# Shaping an antibody Fv against a DUF952 protein

The target is a DUF952 domain-containing protein from Actinomycetes, and the binder is an antibody Fv.

Target sequence: MIYHLAEPADWEQAHDSGAYDSSTRGIRLEQQGFIHACKDHDQLKRVAQTIYADKPQLLLLTMDEEKLEAAGLEVRYEPGDSRDPNSEVFPHIYGGAIPLDLIECERYQA

Starting Fv: VH: EVQLQESGPSLVKPSQTLSLTCSVTGVSITDGVWNWIRKFPGNKFEYMGYITVTGRAQYNPSLKSRISFTRDTSKNQFYLKLNSVTTEDTATYYCAINLLDIWGAGTTVTVSS VL: DVVMTQSPVSLPVSLGDQASISCRSSQSVLDYLGDNNLHWFLQKPGQSPKLLIYKASNRASGVPDRFSGSGSGTDFTFKISRVEAEDLGVYFCFQGLFRDATFGGGTKLEIK

A model of the two together, with the target as the first chain:
């Protein structure tokens, strides 16, 4: 299982289009080239406390890597800053927007 | 000491493919992230994209499908191909490592009939 | 597309003056690691660019402490506390966060 923090507005937009395409706060898939995710709750907590520290309402998206790969998406474990080979490794989801039936959504509990 | 040097043609005709080589010494090509950047007349830079440590390329969308990057680990080189060039592709081309901490000397390419 | 707006375009100074250069991003450059993916370069005539400041505020190796960077999100400042003749050239900011990573338009630091 890998995890992603989503803003409610981005999740609502994904319902209108049928697929989720936000990479991180304010950055779309087409701008980044992939969708950021977290490998575990420790990474998730640090992301929540850093780039979302001012956001009281977040959604936790949970995804199964095997189901993502079966749907034609690719999960790569690579440096979080792709240009810094020494940066912390995160899962990045390549191949397009994520169909909503591959995503379990709940309120994020800090 | 890490050093980078660009090489390739100084003149390319419109509609042709520009091919450039970056030769790397002092570090294995597999241990870094390798970037291409160009500087246009008038002091404007454009970031073209990079090759990750795993050898996968990411491109600036402004160049779309015209551009491709490859690397040759046995020669310790990485390459730029830019298809269908126009006079607007006239620039000095640079290669650089990682967060652009070390740059090559640059090679000037003119696209002209 | 992310637009990097750099000001001023030209900055005339006397040696020993403080210099200050602004860089504004049309979108936040705060990355997933919590770092501002914003960097500063100097290009002197006939030379390749040199990295001075990375991730908004960190001096690159060998860069004198008279150079500094600050800011976060969308608004960044680069400062030289006492300009020396070797500091003259064109300064660029750069965001490396997005696929369309972008440079600012440059600030020419020159003698009055």
């Amino acid at each position: 299982m890998i995890y992603h923090l989503a803003e409610p507005a981005d999740w609502e937009q994904a319902h209108d289009s049928g697929a989720y395409d936000s990479s991180t706060r304010g950055i779309r898939l087409e701008q980044q080239g992939f969708i950021h995710a977290c490998k575990d709750h420790d990474q998730l907590k640090r992301v929540a406390q850093t780039i979302y520290a001012d956001k009281p309402q977040l959604l936790l998206l949970t995804m199964d890597e095997e189901k993502l790969e079966a749907a034609g998406l690719e999960v790569r474990y690579e440096p979080g800053d792709s240009r810094d080979p020494n940066s912390e490794v995160f899962p990045h989801i390549y191949g397009g927007a994520i169909p909503l039936d591959l995503i379990e959504c709940e309120r994020y509990q800090a | 000491e890490v050093q980078l040097q660009e090489s390739g043609p100084s003149l390319v005709k419109p509609s042709q493919t520009l091919s450039l080589t970056c030769s790397v010494t002092g570090v294995s090509i597999t241990d870094g992230v390798w970037n291409w950047i160009r500087k246009f007349p008038g002091n404007k830079f454009e970031y073209m994209g990079y090759i990750t440590v795993t050898g996968r390329a990411q491109y600036n969308p402004s160049l779309k499908s015209r551009i491709s990057f490859t690397r040759d680990t046995s020669k310790n080189q990485f390459y730029l191909k830019l298809n269908s060039v126009t006079t607007e592709d006239t620039a000095t081309y640079y290669c650089a490592i990682n967060l652009l901490d070390i740059w090559g000397a640059g090679t000037t390419v003119t696209v002209s009939s | 597309d992310v637009v990097m707006t750099q000001s001023p375009v030209s900055l005339p100074v006397s040696l020993g003056d403080q210099a200050s250069i602004s860089c504004r991003s049309s979108q936040s450059v705060l990355d997933y690691l919590g770092d501002n993916n914003l960097h500063w370069f100097l290009q002197k005539p006939g030379q390749s660019p040199k990295l001075l400041i990375y991730k908004a505020s960190n001096r690159a190796s060998g860069v004198p402490d008279r150079f500094s960077g600050s800011g976060s999100g969308t608004d960044f400042t680069f400062k030289i506390s006492r300009v020396e003749a070797e500091d003259l050239g064109v300064y660029f900011c750069f965001q490396g966060l997005f696929r369309d990573a972008t440079f600012g338009g440059g600030t020419k630091l020159e003698i009055k």

The site on the target includes the loop G80–E88, the stretch T24–H36, helical residues V47, T50 and I51, and strand residues E74, R76 and F90. Numbering runs sequentially along each chain and follows no antibody scheme. All structures and binding outcomes here are computed predictions, and none has been measured.

## 1. Heavy-chain L99Y with light-chain L30G/D31E/L97Q

Introduce these edits together and the predicted result is a steep decline in binding. In the starting design, heavy-chain L99 lies against target R83 and D84, and light-chain D31 sits near the like-charged target D81. Light-chain L30 touches target I51, while L97 touches target I27 and hydrogen-bonds through backbone to target Q32. The mutant has no reliable pose. Losing leucine packing may matter, but no single edit can be blamed.

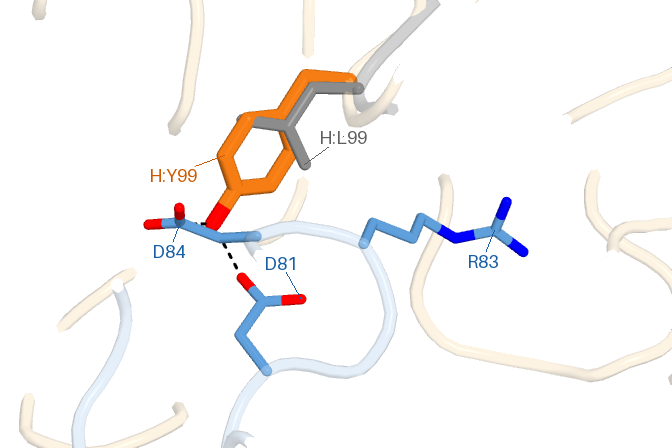
Heavy-chain L99Y near target D81, R83 and D84, with the old side chain gray, the new one orange and target residues blue. Only one of the repeated predictions is pictured each time, with dashes for its possible hydrogen bonds; the discussion ignores those that don't recur across predictions.

## 2. Heavy-chain T52D with light-chain Y32I/N37Q/D100P

The computed consequence of this set is a loss of affinity. Light-chain Y32, in CDR-L1, fills a pocket lined by target T24, H36, C38, V47, I51 and F90. Isoleucine keeps much of that packing but misses T24 and C38. Light-chain Q37 retains the hydrogen bond to target D81, and the other edited positions make no steady contact before or after. Elsewhere, heavy-chain R56 leaves target E74 and R76, and light-chain Q27 loses its bond to target Q31. The edits' separate effects remain unknown.

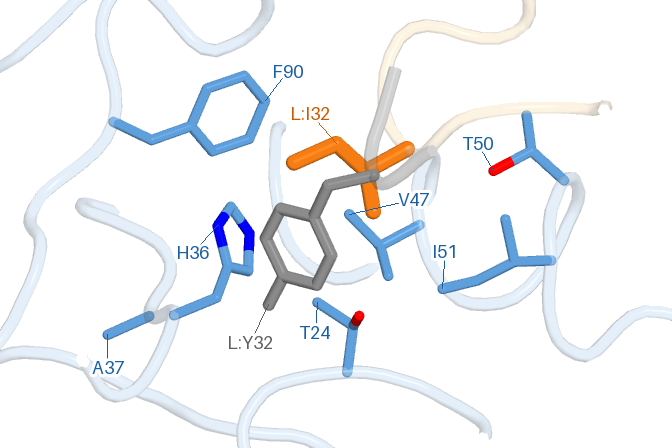
Light-chain Y32I among target T24, H36, V47, I51 and F90.

## 3. Light-chain K55I

For the modelled complex, K55I is a strongly affinity-reducing change. This CDR-L2 lysine forms a salt bridge with target D84, which isoleucine cannot do, and no dependable pose emerges. A positive charge probably suits this position because the target loop presents both D81 and D84.

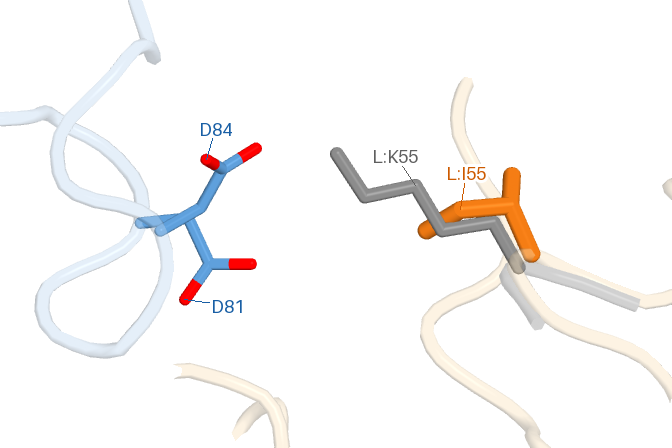
Light-chain K55I, laid onto the earlier pose, with target D81 and D84.

## 4. Light-chain L97R

By the model's reckoning, L97R is a weaker binder than the running best. This CDR-L3 position trades its packing on target I27 and backbone bond to target Q32 for a hydrogen bond to target T24. Light-chain Y32 gains a bond to the target G80 backbone, but light-chain F98 and R99 lose contacts with target Q31, and the heavy-chain R56 salt bridge breaks. New polar bonds apparently cannot repay the loosening of CDR-L3.

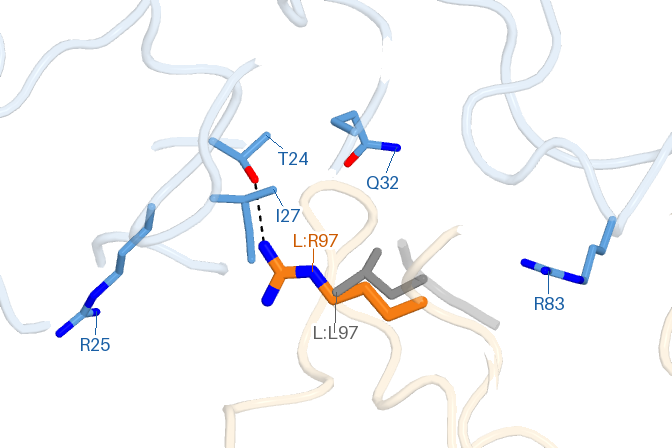
Light-chain L97R near target T24, I27 and Q32.

## 5. Light-chain G34F

The G34F mutant is expected to lose affinity. The CDR-L1 glycine only grazes target T50 and I51, and phenylalanine finds no lasting contact, while light-chain L97 loses its backbone bond to target Q32. Glycine may permit a loop shape that bulkier residues resist, though the contacts do not settle this.

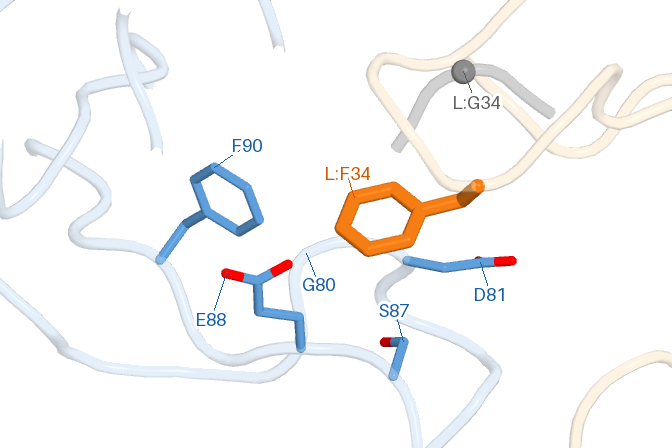
Light-chain G34F, with the old binder laid onto the new pose, near target G80, D81 and F90.

## 6. Heavy-chain N98S

Introduce N98S and predicted binding stays about the same. In CDR-H3, asparagine rests on target P85, whereas the smaller serine only brushes P85 and R83. Light-chain L97 loses its contacts with target I27 and Q32, and light-chain F98 leaves target Q31. Why these losses cost so little is unclear. Serine is not carried forward.

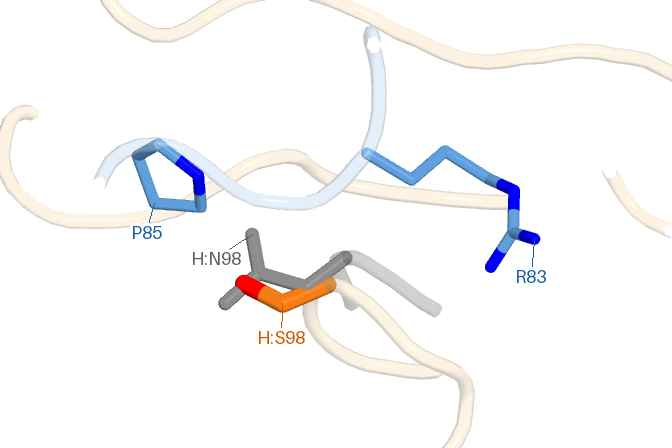
Heavy-chain N98S beside target R83 and P85.

## 7. Heavy-chain N98L with light-chain L33R/L97D/R99Q

This combination brings a large loss in computed affinity. Beforehand, heavy-chain N98 touches target P85 and light-chain L33 lies against target G80, D81 and F90. Light-chain L97 and R99 together engage target I27 and Q31–G33. Afterwards the model cannot place the antibody with confidence. Putting charges in place of packed leucines is a plausible cause, but it is not isolated here.

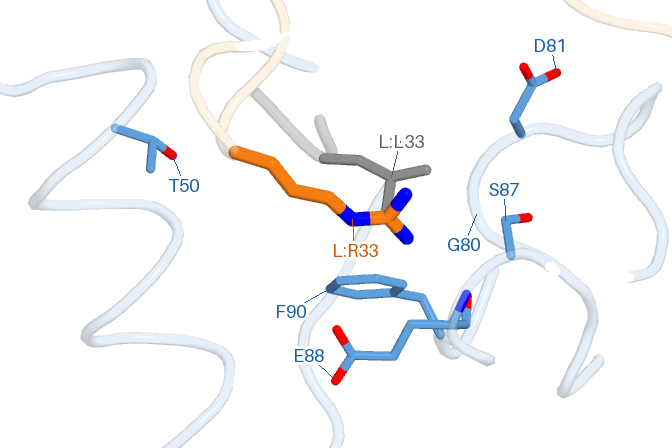
Light-chain L33R, laid onto the earlier pose, near target G80, D81 and F90.

## 8. Light-chain D31R

In the modelled complex, D31R sharply reduces affinity. The CDR-L1 aspartate lies near target D81, so reversing its charge might seem to turn repulsion into attraction. Yet the mutant has no trustworthy pose. The contacts do not explain this; perhaps arginine is too long, or aspartate helps shape the loop.

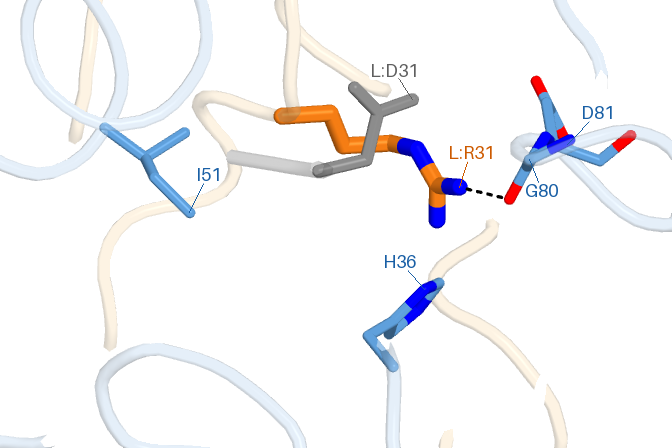
Light-chain D31R near target H36, I51, G80 and D81.

## 9. Light-chain F98L

The model rates F98L a stronger binder than the running best. Leucine preserves the CDR-L3 phenylalanine's packing on target I27 and Q31, although a backbone hydrogen bond to target R83 disappears. No new contact accounts for the gain, so a smaller nonpolar side chain may simply fit more comfortably. F98L is carried forward.

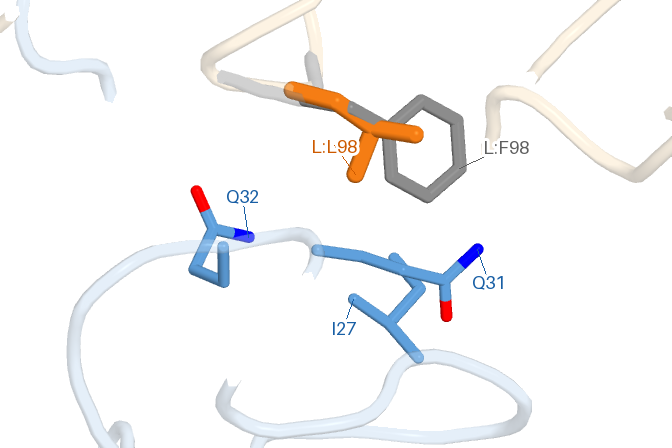
Light-chain F98L beside target I27, Q31 and Q32.

## 10. Heavy-chain N98M

The N98M mutant is predicted to lose much of its affinity. Asparagine's contact with target P85 gives way to a complex with no reliable pose. Since serine is tolerated, and leucine appears only in a set that fares badly, this position seems to prefer a small polar residue.

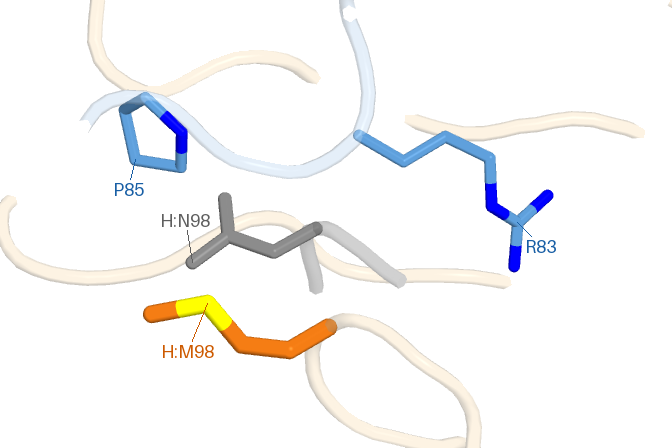
Heavy-chain N98M beside target R83 and P85.

## 11. Light-chain Y32R

Introduce Y32R and modelled binding falls steeply. In the running best, tyrosine contacts target T24, H36, A37, C38, V47, I51 and F90. With arginine, no dependable pose is found. Burying a charge in this largely nonpolar pocket is probably costly.

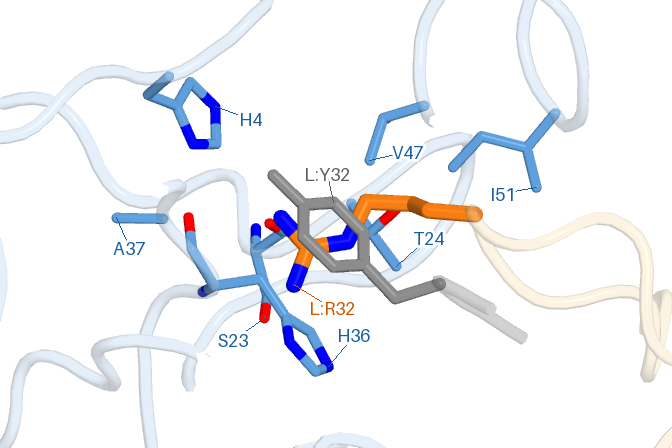
Light-chain Y32R, laid onto the earlier pose, near target T24, H36, V47 and I51.

## 12. Light-chain Y32Q

The predicted consequence of Y32Q is a large loss of affinity. Glutamine is neutral, yet it too exchanges tyrosine's packing for an uncertain pose. Charge alone therefore seems an incomplete explanation: the pocket likely needs hydrophobic surface.

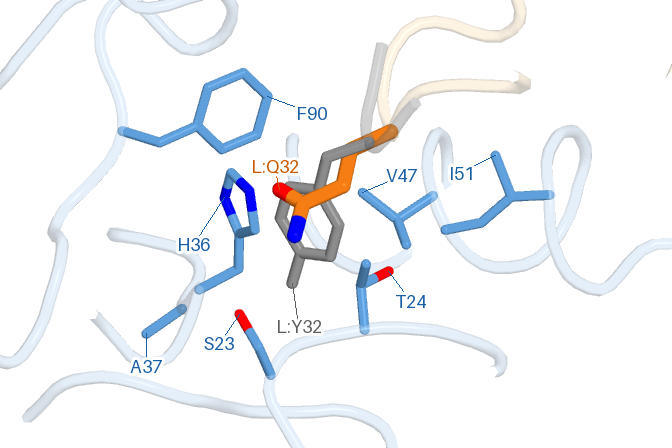
Light-chain Y32Q, laid onto the earlier pose, near target H36, V47, I51 and F90.

## 13. Light-chain Y32I

For the modelled complex, Y32I alone is an affinity-enhancing change. Isoleucine keeps target H36, V47 and F90, adds G80, and gives up T24, A37, C38 and I51. Light-chain K55 also loses its salt bridge to target D84. Nonpolar fit seems to matter more than reach, and an aromatic ring appears unnecessary. Mutant 2 contains this edit with other partners and without F98L, which shows how poorly a group can report on one member. Y32I joins the running best.

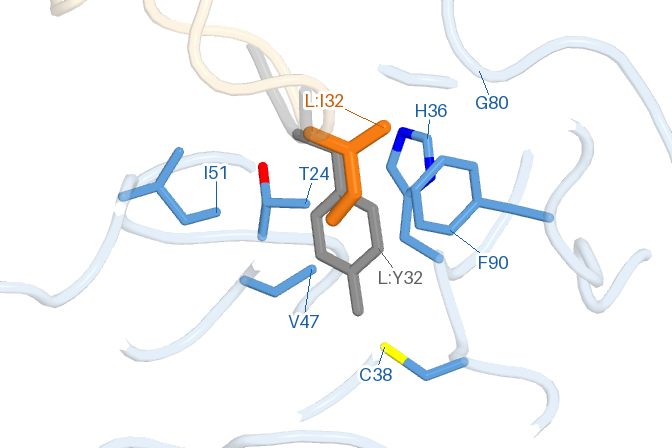
Light-chain Y32I among target H36, V47, G80 and F90.

## 14. Heavy-chain R56Y

By the model's reckoning, R56Y binds more strongly than the running best. The CDR-H2 arginine pairs with target E74 but also presses against the like-charged target R76. Tyrosine gives up the salt bridge and keeps the R76 packing, plausibly offering a broad surface without repulsion. Heavy-chain L99 gains a backbone bond to target R83, and light-chain K55 regains target D84. The edit is kept.

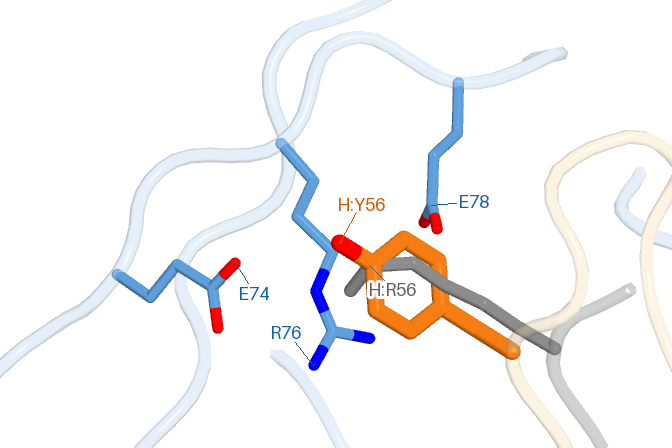
Heavy-chain R56Y near target E74, R76 and E78.

## 15. Heavy-chain V53T/L99T with light-chain N37Q/R99I

This mutant is expected to gain affinity. Heavy-chain T53 settles against target P85, which valine only grazed, while heavy-chain T99 exchanges leucine's packing and backbone bond for a faint touch on target R83. Light-chain Q37 still bonds to target D81. Light-chain I99 drops arginine's bond to the target E30 backbone, keeps target Q32 and G33, and adds packing and a backbone bond with target Q31.

Elsewhere, heavy-chain N35 gains a hydrogen bond to target R83. Heavy-chain V33 leaves target P85, heavy-chain Y50 leaves target R83, and light-chain K55 leaves target D84. The whole set is carried forward, and no edit can take individual credit.

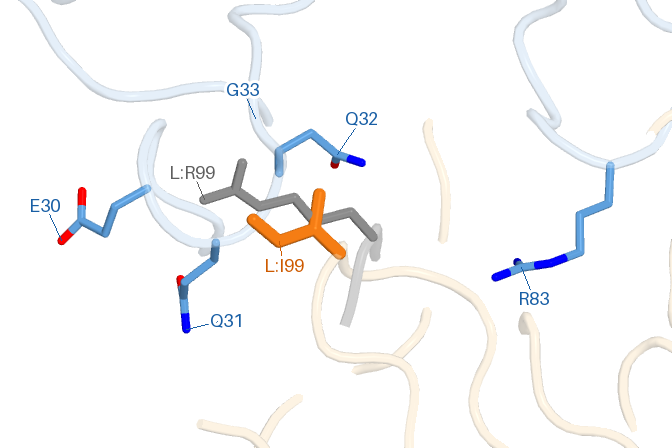
Light-chain R99I along target E30, Q31, Q32 and G33.

## 16. Light-chain L98Q

Introduce L98Q and predicted binding declines. Glutamine still touches target I27 and Q31, but light-chain I32 loses target G80 and light-chain L97 loses its backbone bond to target Q32. A polar amide is presumably a poorer partner for I27 than leucine is.

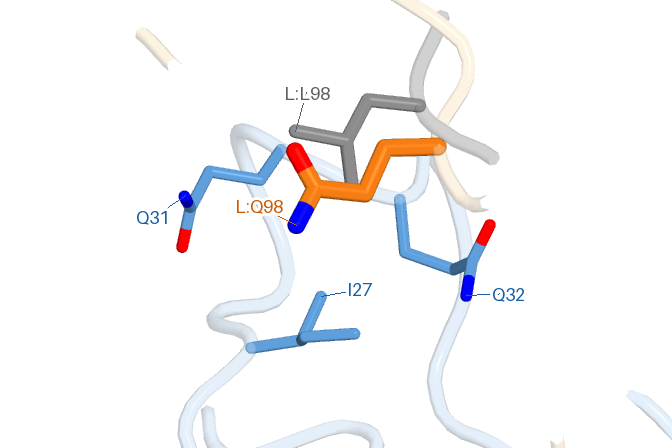
Light-chain L98Q beside target I27, Q31 and Q32.

## 17. Heavy-chain Y56V

The computed consequence of Y56V is a loss of affinity. Tyrosine lies against target R76, which the short valine scarcely reaches. Avoiding a positive charge thus seems insufficient: the side chain must also extend far enough to pack.

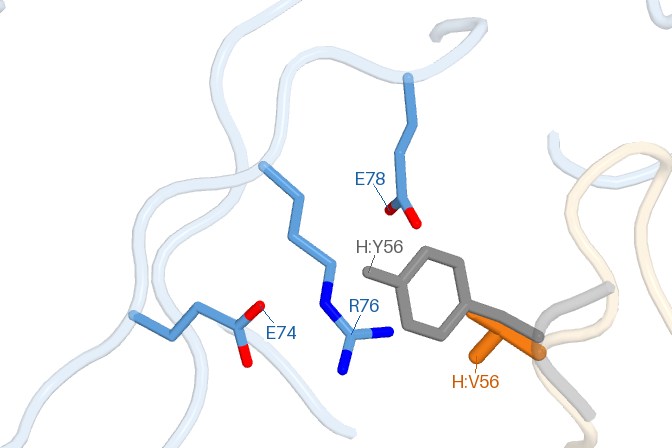
Heavy-chain Y56V near target E74, R76 and E78.

## What the target asks of a binder

The best design overall is mutant 15, carrying heavy-chain V53T/R56Y/L99T and light-chain Y32I/N37Q/F98L/R99I. It has a confidently modelled interface and is predicted to bind far better than the starting Fv.

Final Fv: VH: EVQLQESGPSLVKPSQTLSLTCSVTGVSITDGVWNWIRKFPGNKFEYMGYITTTGYAQYNPSLKSRISFTRDTSKNQFYLKLNSVTTEDTATYYCAINTLDIWGAGTTVTVSS VL: DVVMTQSPVSLPVSLGDQASISCRSSQSVLDILGDNQLHWFLQKPGQSPKLLIYKASNRASGVPDRFSGSGSGTDFTFKISRVEAEDLGVYFCFQGLLIDATFGGGTKLEIK

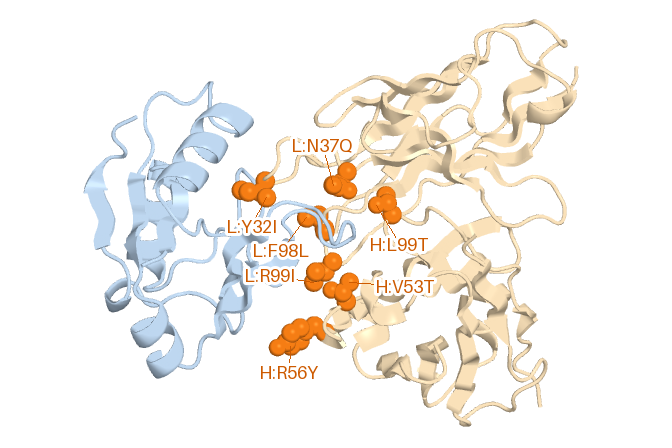
The final complex, with the target pale blue, the binder pale orange and side chains that differ from the start as orange spheres.

The predictions favor hydrophobic light-chain residues at the nonpolar patches: isoleucine at 32 for the pocket around target H36, V47 and F90, and leucines at 97 and 98 against target I27. Light-chain L33 adds packing on target F90, and I99 follows target Q31–G33, though neither is tested alone.

Around the target's acidic loop, the predictions favor keeping light-chain K55, which ends up paired with target D81, and light-chain D31 despite its like charge. Target R83 is held by heavy-chain V33, N35 and Y47 and the backbone of light-chain G96. Heavy-chain 98 does best small and polar, and heavy-chain 56 with a large neutral ring against target R76.

The predictions disfavor arginine or glutamine at light-chain 32, arginine at light-chain 31 or 97, glutamine at light-chain 98, and removal of the light-chain 55 charge. They also argue against bulk at light-chain 34 or heavy-chain 98, and against a short side chain at heavy-chain 56.